Mutating an antibody Fv against a bacterial FeS cluster biogenesis protein

The surface this antibody covers combines a lysine-bearing strand, a loop of small residues, an arginine and several tyrosines. It belongs to a bacterial FeS cluster biogenesis domain-containing protein. All structures and effects on binding described here come from computation, not from experiment.

Target sequence: MITLTDAAATYIRALLTKKGDHAEFRLSLKKTGCSGYSYAPNVIAQLNDNDICVETDKGLKIYLDSRYTDYLKGLVIDYRDENTMGLKQKRLVFINPNEESRCGCGESFNIEK

Starting antibody: VH: QVQLQQSGPGLVKPSGTLSLTCAVSGASITDDALWSWVRQSPGRGLEWIGGIDDKRTASYSPSLKSRVTMSVDQPKNQFSLHLTSVTAADTAVYYCARDTYGFDYWGQGTLVTVSS VL: DIQLTQSPSSLSVSVGDRVTITCRASQAIFNFLAWYQQKPGKAPKLLLYAASYLQSGVPSRFSGSGSGTDFTLTISSLQPEDFATYYCQHEAHPEFFGGGTKVEIK

Antibody residues carry the prefix H: for the heavy chain or L: for the light chain, and target residues have no prefix. Numbering runs sequentially along each chain.

What happens in the first step, when L:His93 in CDR-L3 is mutated to Asn? Predicted binding is essentially unchanged. The histidine hydrogen-bonds to the backbone of Ile111 and rests against Lys113, whereas the asparagine lies against Ser35 and uses its own backbone to bond with Asn110. One set of contacts seems to replace another of similar worth, and the starting design remains the running best.

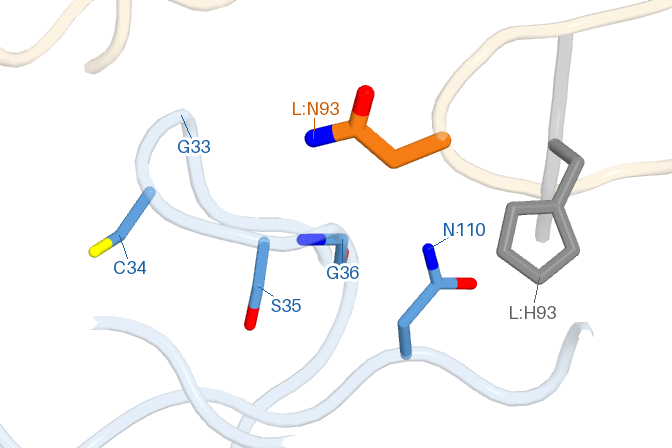
L:His93 (gray, overlaid on the new pose) to Asn (orange), with target residues Gly33 through Gly36 and Asn110 in blue. Dashes in these pictures mark polar contacts in a single prediction; some don't hold up in repeat predictions, and the text doesn't count them.

How does the design fare with H:Thr57 to Ser in CDR-H2, plus L:Ala50 to Leu and L:Tyr53 to Lys in CDR-L2? Predicted affinity is lower, and the mutations are dropped. H:Thr57 normally touches Gly33 and Cys34, both light-chain residues lie against Arg67, and L:Tyr53 also bonds to Ser66. The variant cannot be placed reliably, so crowding or charge repulsion at Arg67 is only a possible cause.

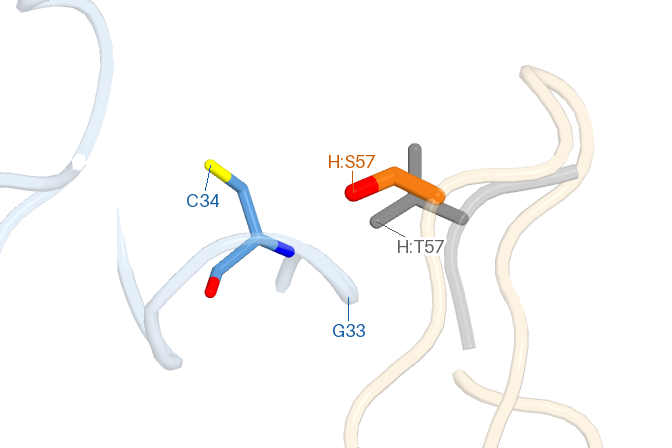
H:Thr57 to Ser, with Gly33 and Cys34.

What follows from L:Phe30 to Leu in CDR-L1, L:Tyr49 to Ala in the framework and L:Ala92 to Ser in CDR-L3? Predicted binding is reduced, so the starting design stays. In that design, L:Phe30 covers Asp70, Tyr71 and Asn98, L:Tyr49 leans on Arg67, and L:Ala92 meets Tyr37 and Ile111. Removing two aromatic rings may cost packing, but the new arrangement is too uncertain to confirm it.

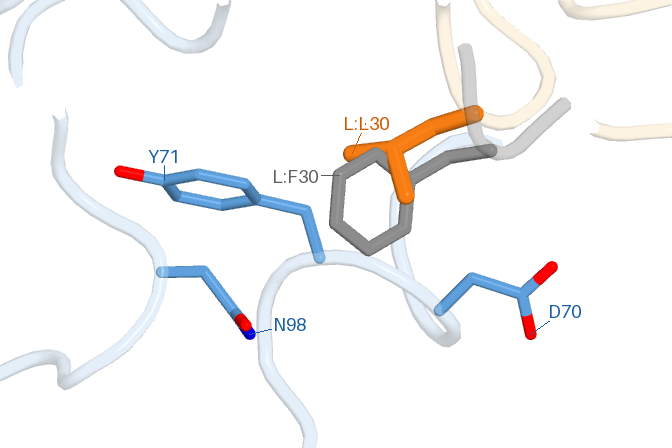
L:Phe30 to Leu, with Asp70, Tyr71 and Asn98.

What is the effect of H:Thr100 to Val and H:Tyr101 to Lys in CDR-H3, together with L:Ala92 to Lys? This step is expected to enhance affinity, and all three mutations enter the running best. L:Lys92 gives up the alanine's contact with Ile111 but keeps Tyr37, reaches Tyr71, bonds to the Ser35 backbone and forms a salt bridge with Glu100. Lysine suits such a site because its hydrocarbon stem can lie along rings while its tip finds polar partners.

H:Lys101 only grazes Arg67, losing the tyrosine's hydrogen bond to it and its packing with Tyr68, and position H:100 stays marginal. The contacts point toward L:Lys92, although this step does not isolate it.

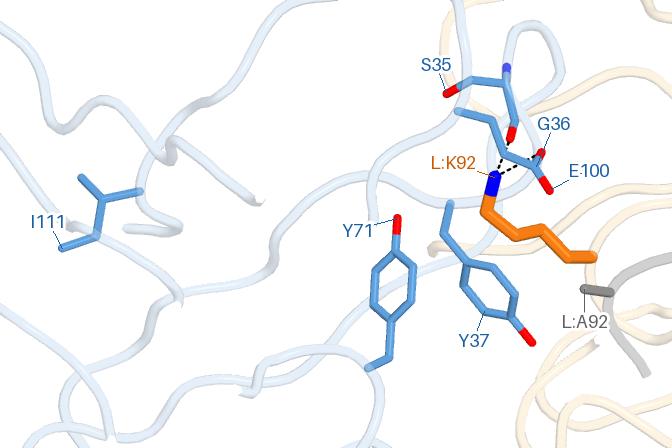
L:Ala92 to Lys, with Ser35, Tyr37, Tyr71, Glu100 and Ile111.

What does enlarging a ring do, with L:Phe30 to Trp? Predicted binding is weaker, and phenylalanine stays. Tryptophan covers the same Asp70, Tyr71 and Asn98, but the salt bridge between L:Lys92 and Glu100 disappears. The extra bulk may disturb the neighboring fit without gaining a new partner.

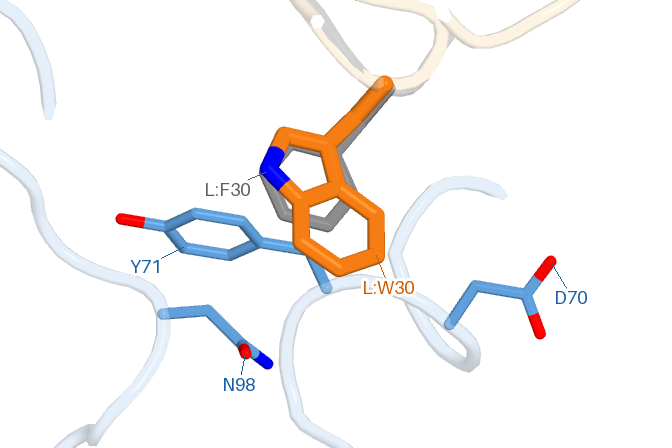
L:Phe30 to Trp, with Asp70, Tyr71 and Asn98.

How does H:Ala58 to Val in CDR-H2 compare? Predicted affinity is about the same, so the running best keeps alanine. Either side chain only brushes Gly33, which probably leaves the added methyl groups little to act on.

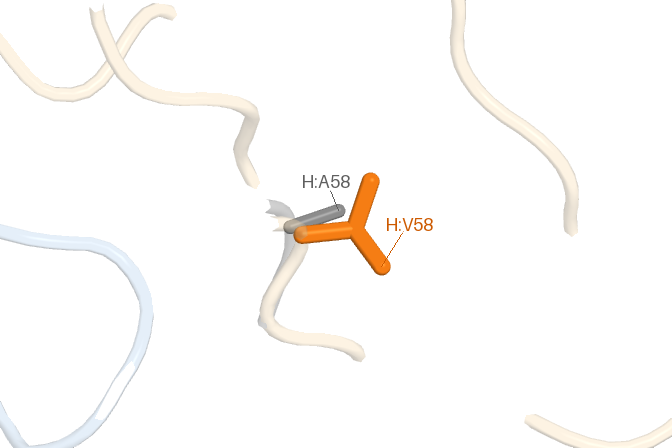
H:Ala58 to Val, with no target residue near enough to be drawn.

What comes of H:Leu34 to Ile in CDR-H1, combined with L:Lys92 to Arg and L:His93 to Phe? The combination is expected to reduce affinity and is set aside. H:Ile34 sits more closely against Lys31, Thr32 and Gly33 than leucine does. L:Arg92 pairs with Glu99 instead of Glu100 and loses the Ser35 bond and the Tyr71 contact. L:Phe93 rests on Gly33, Ser35 and Gly36, but lacks the histidine's hydrogen bond to Glu100. Lost polar contacts may outweigh the new packing, though no single mutation can be blamed.

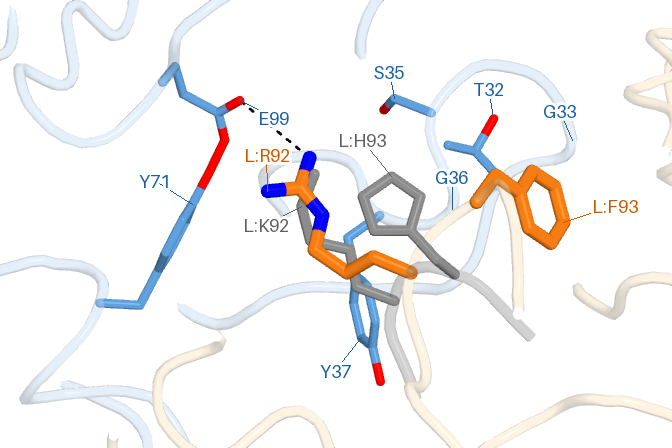
L:Lys92 to Arg and L:His93 to Phe, with Gly33, Ser35, Gly36, Tyr37, Tyr71 and Glu99.

Where do H:Leu34 to Phe, L:Asn31 to Phe in CDR-L1 and L:Glu91 to Gln in CDR-L3 lead? Predicted binding is much weaker, and none is kept. In the running best, H:Leu34 skims Lys31 through Gly33, L:Asn31 bonds to the Arg67 backbone, and the backbone of L:Glu91 bonds to Lys31. Phenylalanine has no side-chain hydrogen-bonding group, and two new rings could crowd the interface, but without a dependable model this is conjecture.

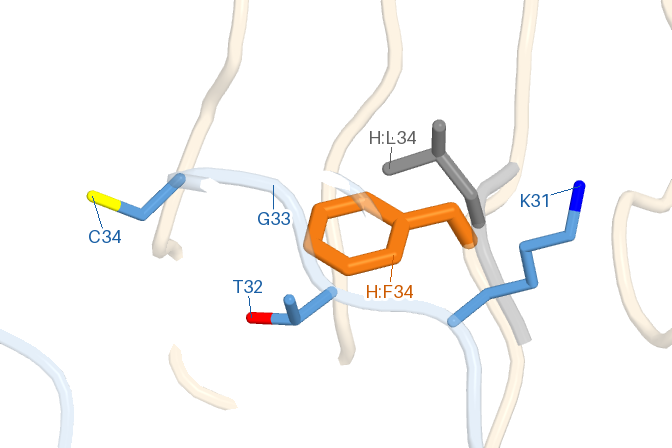
H:Leu34 to Phe, overlaid on the earlier pose, with Lys31 through Cys34.

What about a step confined to the light chain, with L:Tyr49 to His, L:Tyr53 to Trp and L:Glu95 to Gln? Predicted binding is improved, making this the running best. L:His49 hydrogen-bonds to Arg67, where tyrosine simply lay against it. L:Trp53 loses the bond to Ser66 but spans Asn50 and Arg67, and L:Gln95 in CDR-L3 just reaches Lys31, where glutamate had no steady partner.

The effects spread, as H:Lys101 now bonds to the Leu29 backbone and lies against Arg67 despite their like charges. Meanwhile L:Lys92 and L:His93 lose their bonds to Glu100, and L:Lys92 its bond to Ser35. The gain may reflect a general resettling of the interface.

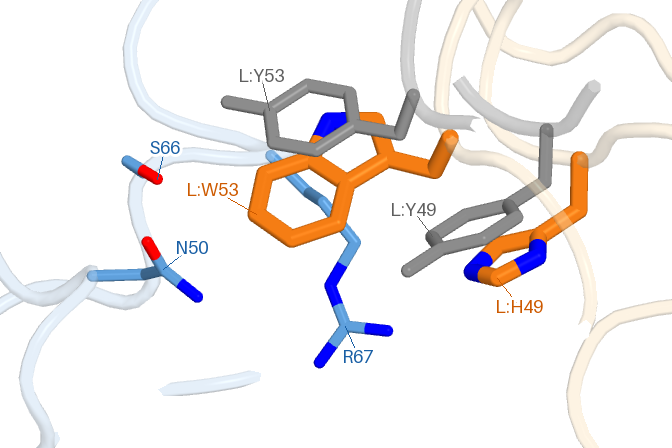
L:Tyr53 to Trp and L:Tyr49 to His, with Asn50, Ser66 and Arg67.

What happens when H:Lys101 to Ile removes a positive charge? Predicted affinity is lower, so lysine stays. Isoleucine ends the close approach of like charges at Arg67, but it hardly reaches that residue and loses both the Leu29 backbone bond and the Tyr68 contact. Reach and hydrogen bonding appear to matter more here than relief from repulsion.

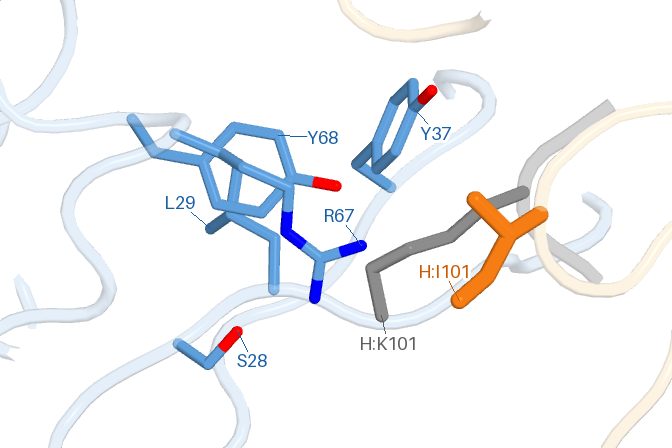
H:Lys101 to Ile, with Leu29, Tyr37, Arg67 and Tyr68.

How does L:His93 to Asn fare in the present running best? This time predicted binding is stronger, and the mutation is carried forward. The histidine by now lies along the target's small-residue loop, bonding to the backbone of Cys34 and Gly36. Asparagine bonds to the backbone of Thr32, Gly33 and Cys34 and keeps a main-chain bond with Ser35, while L:Glu91 gains a bond to Tyr37. A compact amide, able to donate and accept hydrogen bonds, suits exposed backbone. Its different surroundings probably explain why the same mutation is neutral in the first step.

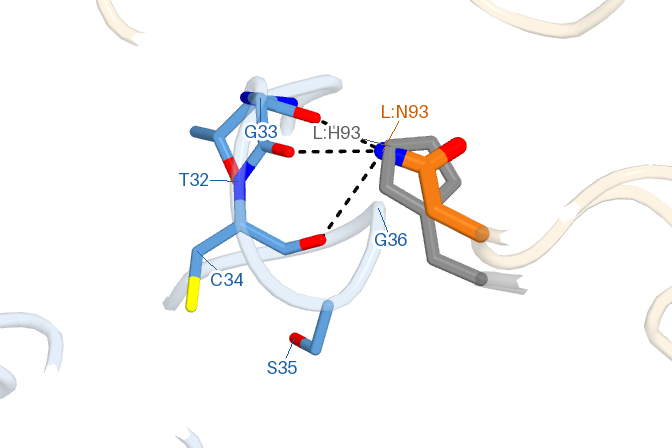
L:His93 to Asn, with Thr32 through Gly36.

What does L:Lys92 to His do on its own? It is expected to reduce affinity and is not adopted. Lysine lies against Ser35 and Tyr37 and bonds to Tyr71, whereas histidine turns to Ile111 and its backbone. The adjacent L:Asn93 also loses its bonds to Thr32 and Gly33, suggesting that lysine helps hold CDR-L3 against the target loop.

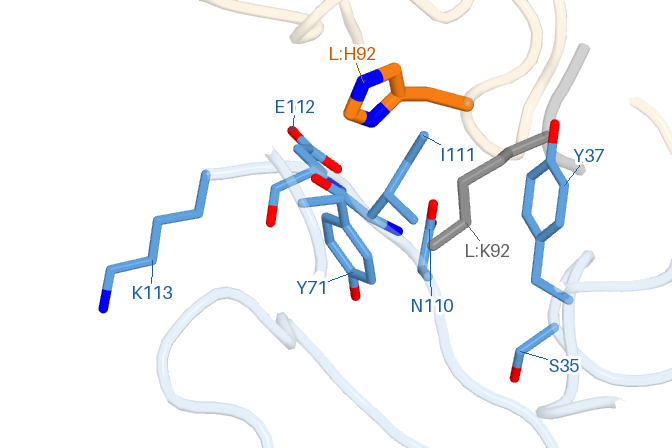
L:Lys92 to His, with Ser35, Tyr37, Tyr71 and Asn110 through Lys113.

What results from H:Ser59 to Gly in CDR-H2, L:Asn31 to Asp and L:Gln95 to Asn? Predicted binding is greatly reduced, and the running best stands. Beforehand, H:Ser59 bonds to the Gly33 backbone and L:Asn31 to the Arg67 backbone, while L:Gln95 is peripheral. Glycine removes a hydroxyl and aspartate replaces an amide donor with a negative charge, so both bonds could suffer. No trustworthy structure of the complex is available to check this.

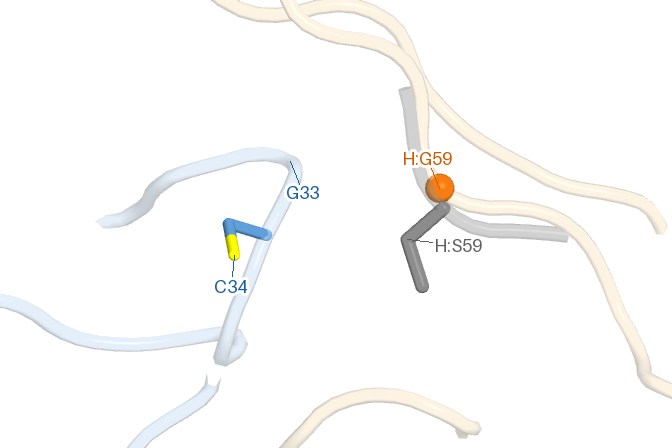
H:Ser59 to Gly, with Gly33 and Cys34.

How does the design respond to H:Asp53 to Leu in CDR-H2, L:Phe30 to Ala and L:Glu91 to Ile? Predicted affinity is far lower, and all three are discarded. The step replaces residues that bond to the Gly33 backbone (H:Asp53) and to Lys31 and Tyr37 (L:Glu91), and it strips away the ring over Asp70, Tyr71 and Asn98. Any of these changes could matter, and the variant's position on the target is unresolved.

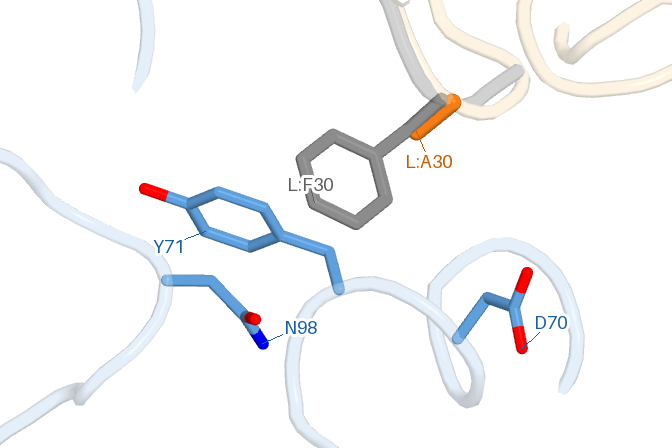
L:Phe30 to Ala, overlaid on the earlier pose, with Asp70, Tyr71 and Asn98.

What is the outcome of L:Asn93 to Ser? Predicted binding is weaker, so asparagine is retained. Serine makes only glancing contact with Ser35 and Gly36, the bonds along the loop vanish, and L:Lys92 comes away from Ser35 and Tyr37. Polarity alone seems insufficient, perhaps because a short hydroxyl cannot span the backbone groups that the amide reaches.

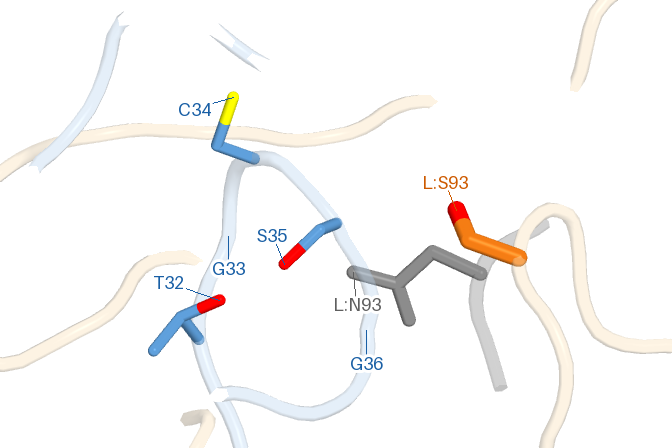
L:Asn93 to Ser, with Thr32 through Gly36.

What does H:Leu34 to Pro bring? Predicted binding is reduced, and leucine remains. Proline sits more snugly against Lys31 and Thr32, yet H:Asp53 loses its packing with Thr32 and H:Ser59 its packing with Gly33. Similar losses accompany isoleucine in the earlier combined step, so closer contact here may come at the expense of CDR-H2.

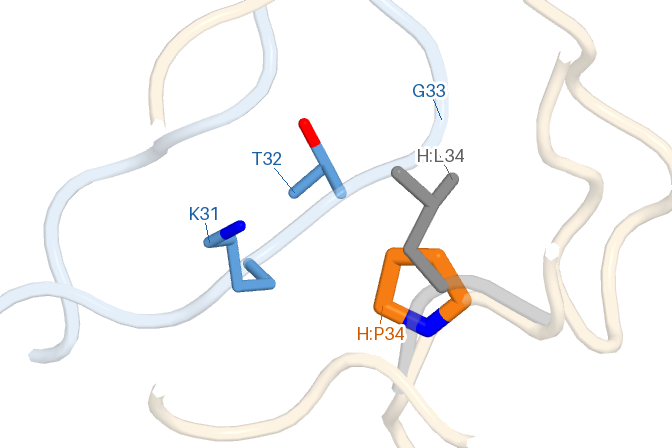
H:Leu34 to Pro, with Lys31, Thr32 and Gly33.

What if H:Val100 to Thr, H:Lys101 to Tyr and L:Trp53 to Tyr restore three starting residues? Predicted binding is about unchanged, and the running best is kept. H:Tyr101 matches the lysine's bond to Leu29 and its contacts with Arg67 and Tyr68. L:Tyr53 trades the Asn50 contact for hydrogen bonds to Ser66 and Arg67, and position H:100 still only brushes Lys31. Taken together, the three earlier mutations appear dispensable in this background.

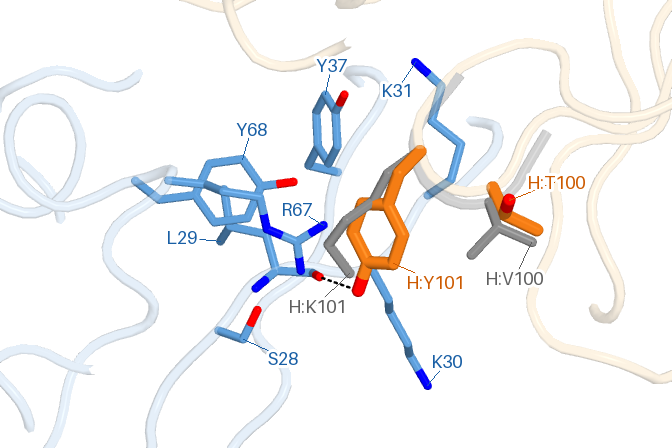
H:Lys101 to Tyr and H:Val100 to Thr, with Ser28 through Lys31, Tyr37, Arg67 and Tyr68.

The best design overall carries H:Thr100 to Val, H:Tyr101 to Lys, L:Tyr49 to His, L:Tyr53 to Trp, L:Ala92 to Lys, L:His93 to Asn and L:Glu95 to Gln. Its predicted binding is far stronger than that of the starting antibody, and its interface is modelled with confidence.

Final antibody: VH: QVQLQQSGPGLVKPSGTLSLTCAVSGASITDDALWSWVRQSPGRGLEWIGGIDDKRTASYSPSLKSRVTMSVDQPKNQFSLHLTSVTAADTAVYYCARDVKGFDYWGQGTLVTVSS VL: DIQLTQSPSSLSVSVGDRVTITCRASQAIFNFLAWYQQKPGKAPKLLLHAASWLQSGVPSRFSGSGSGTDFTLTISSLQPEDFATYYCQHEKNPQFFGGGTKVEIK

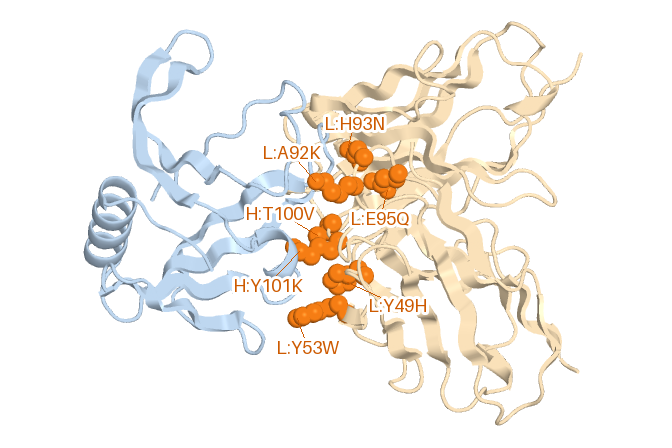
The final complex, with the target in pale blue, the antibody in pale orange and the side chains that differ from the start as orange spheres.

The predictions favor a binder that offers hydrogen bonds to the target backbone from Thr32 to Ser35. Asparagine at L:93 does this in the later designs, supported by H:Asp53 and H:Ser59 at Gly33. Beside it, a long, flexible lysine at L:92 reaches Ser35, Tyr37 and Tyr71. L:Phe30 and L:Phe32 supply aromatic packing against the target's tyrosines, while the acidic H:Asp32 and H:Asp99 pair with Lys30 and Lys31, although those last three antibody positions are never varied.

Around Arg67, the favored arrangement has hydrogen-bonding residues at L:31 and L:49, a small alanine at L:50 and an aromatic ring at L:53. Position H:101 suits a long side chain with a polar tip, either lysine or tyrosine.

Single mutations argue against tryptophan at L:30, histidine at L:92, serine at L:93, isoleucine at H:101 and proline at H:34. The largest predicted losses all come from combined steps that replace at least two of the hydrogen-bonding residues H:Asp53, H:Ser59, L:Asn31 and L:Glu91, so the predictions favor preserving that group, even though the share of each is unknown.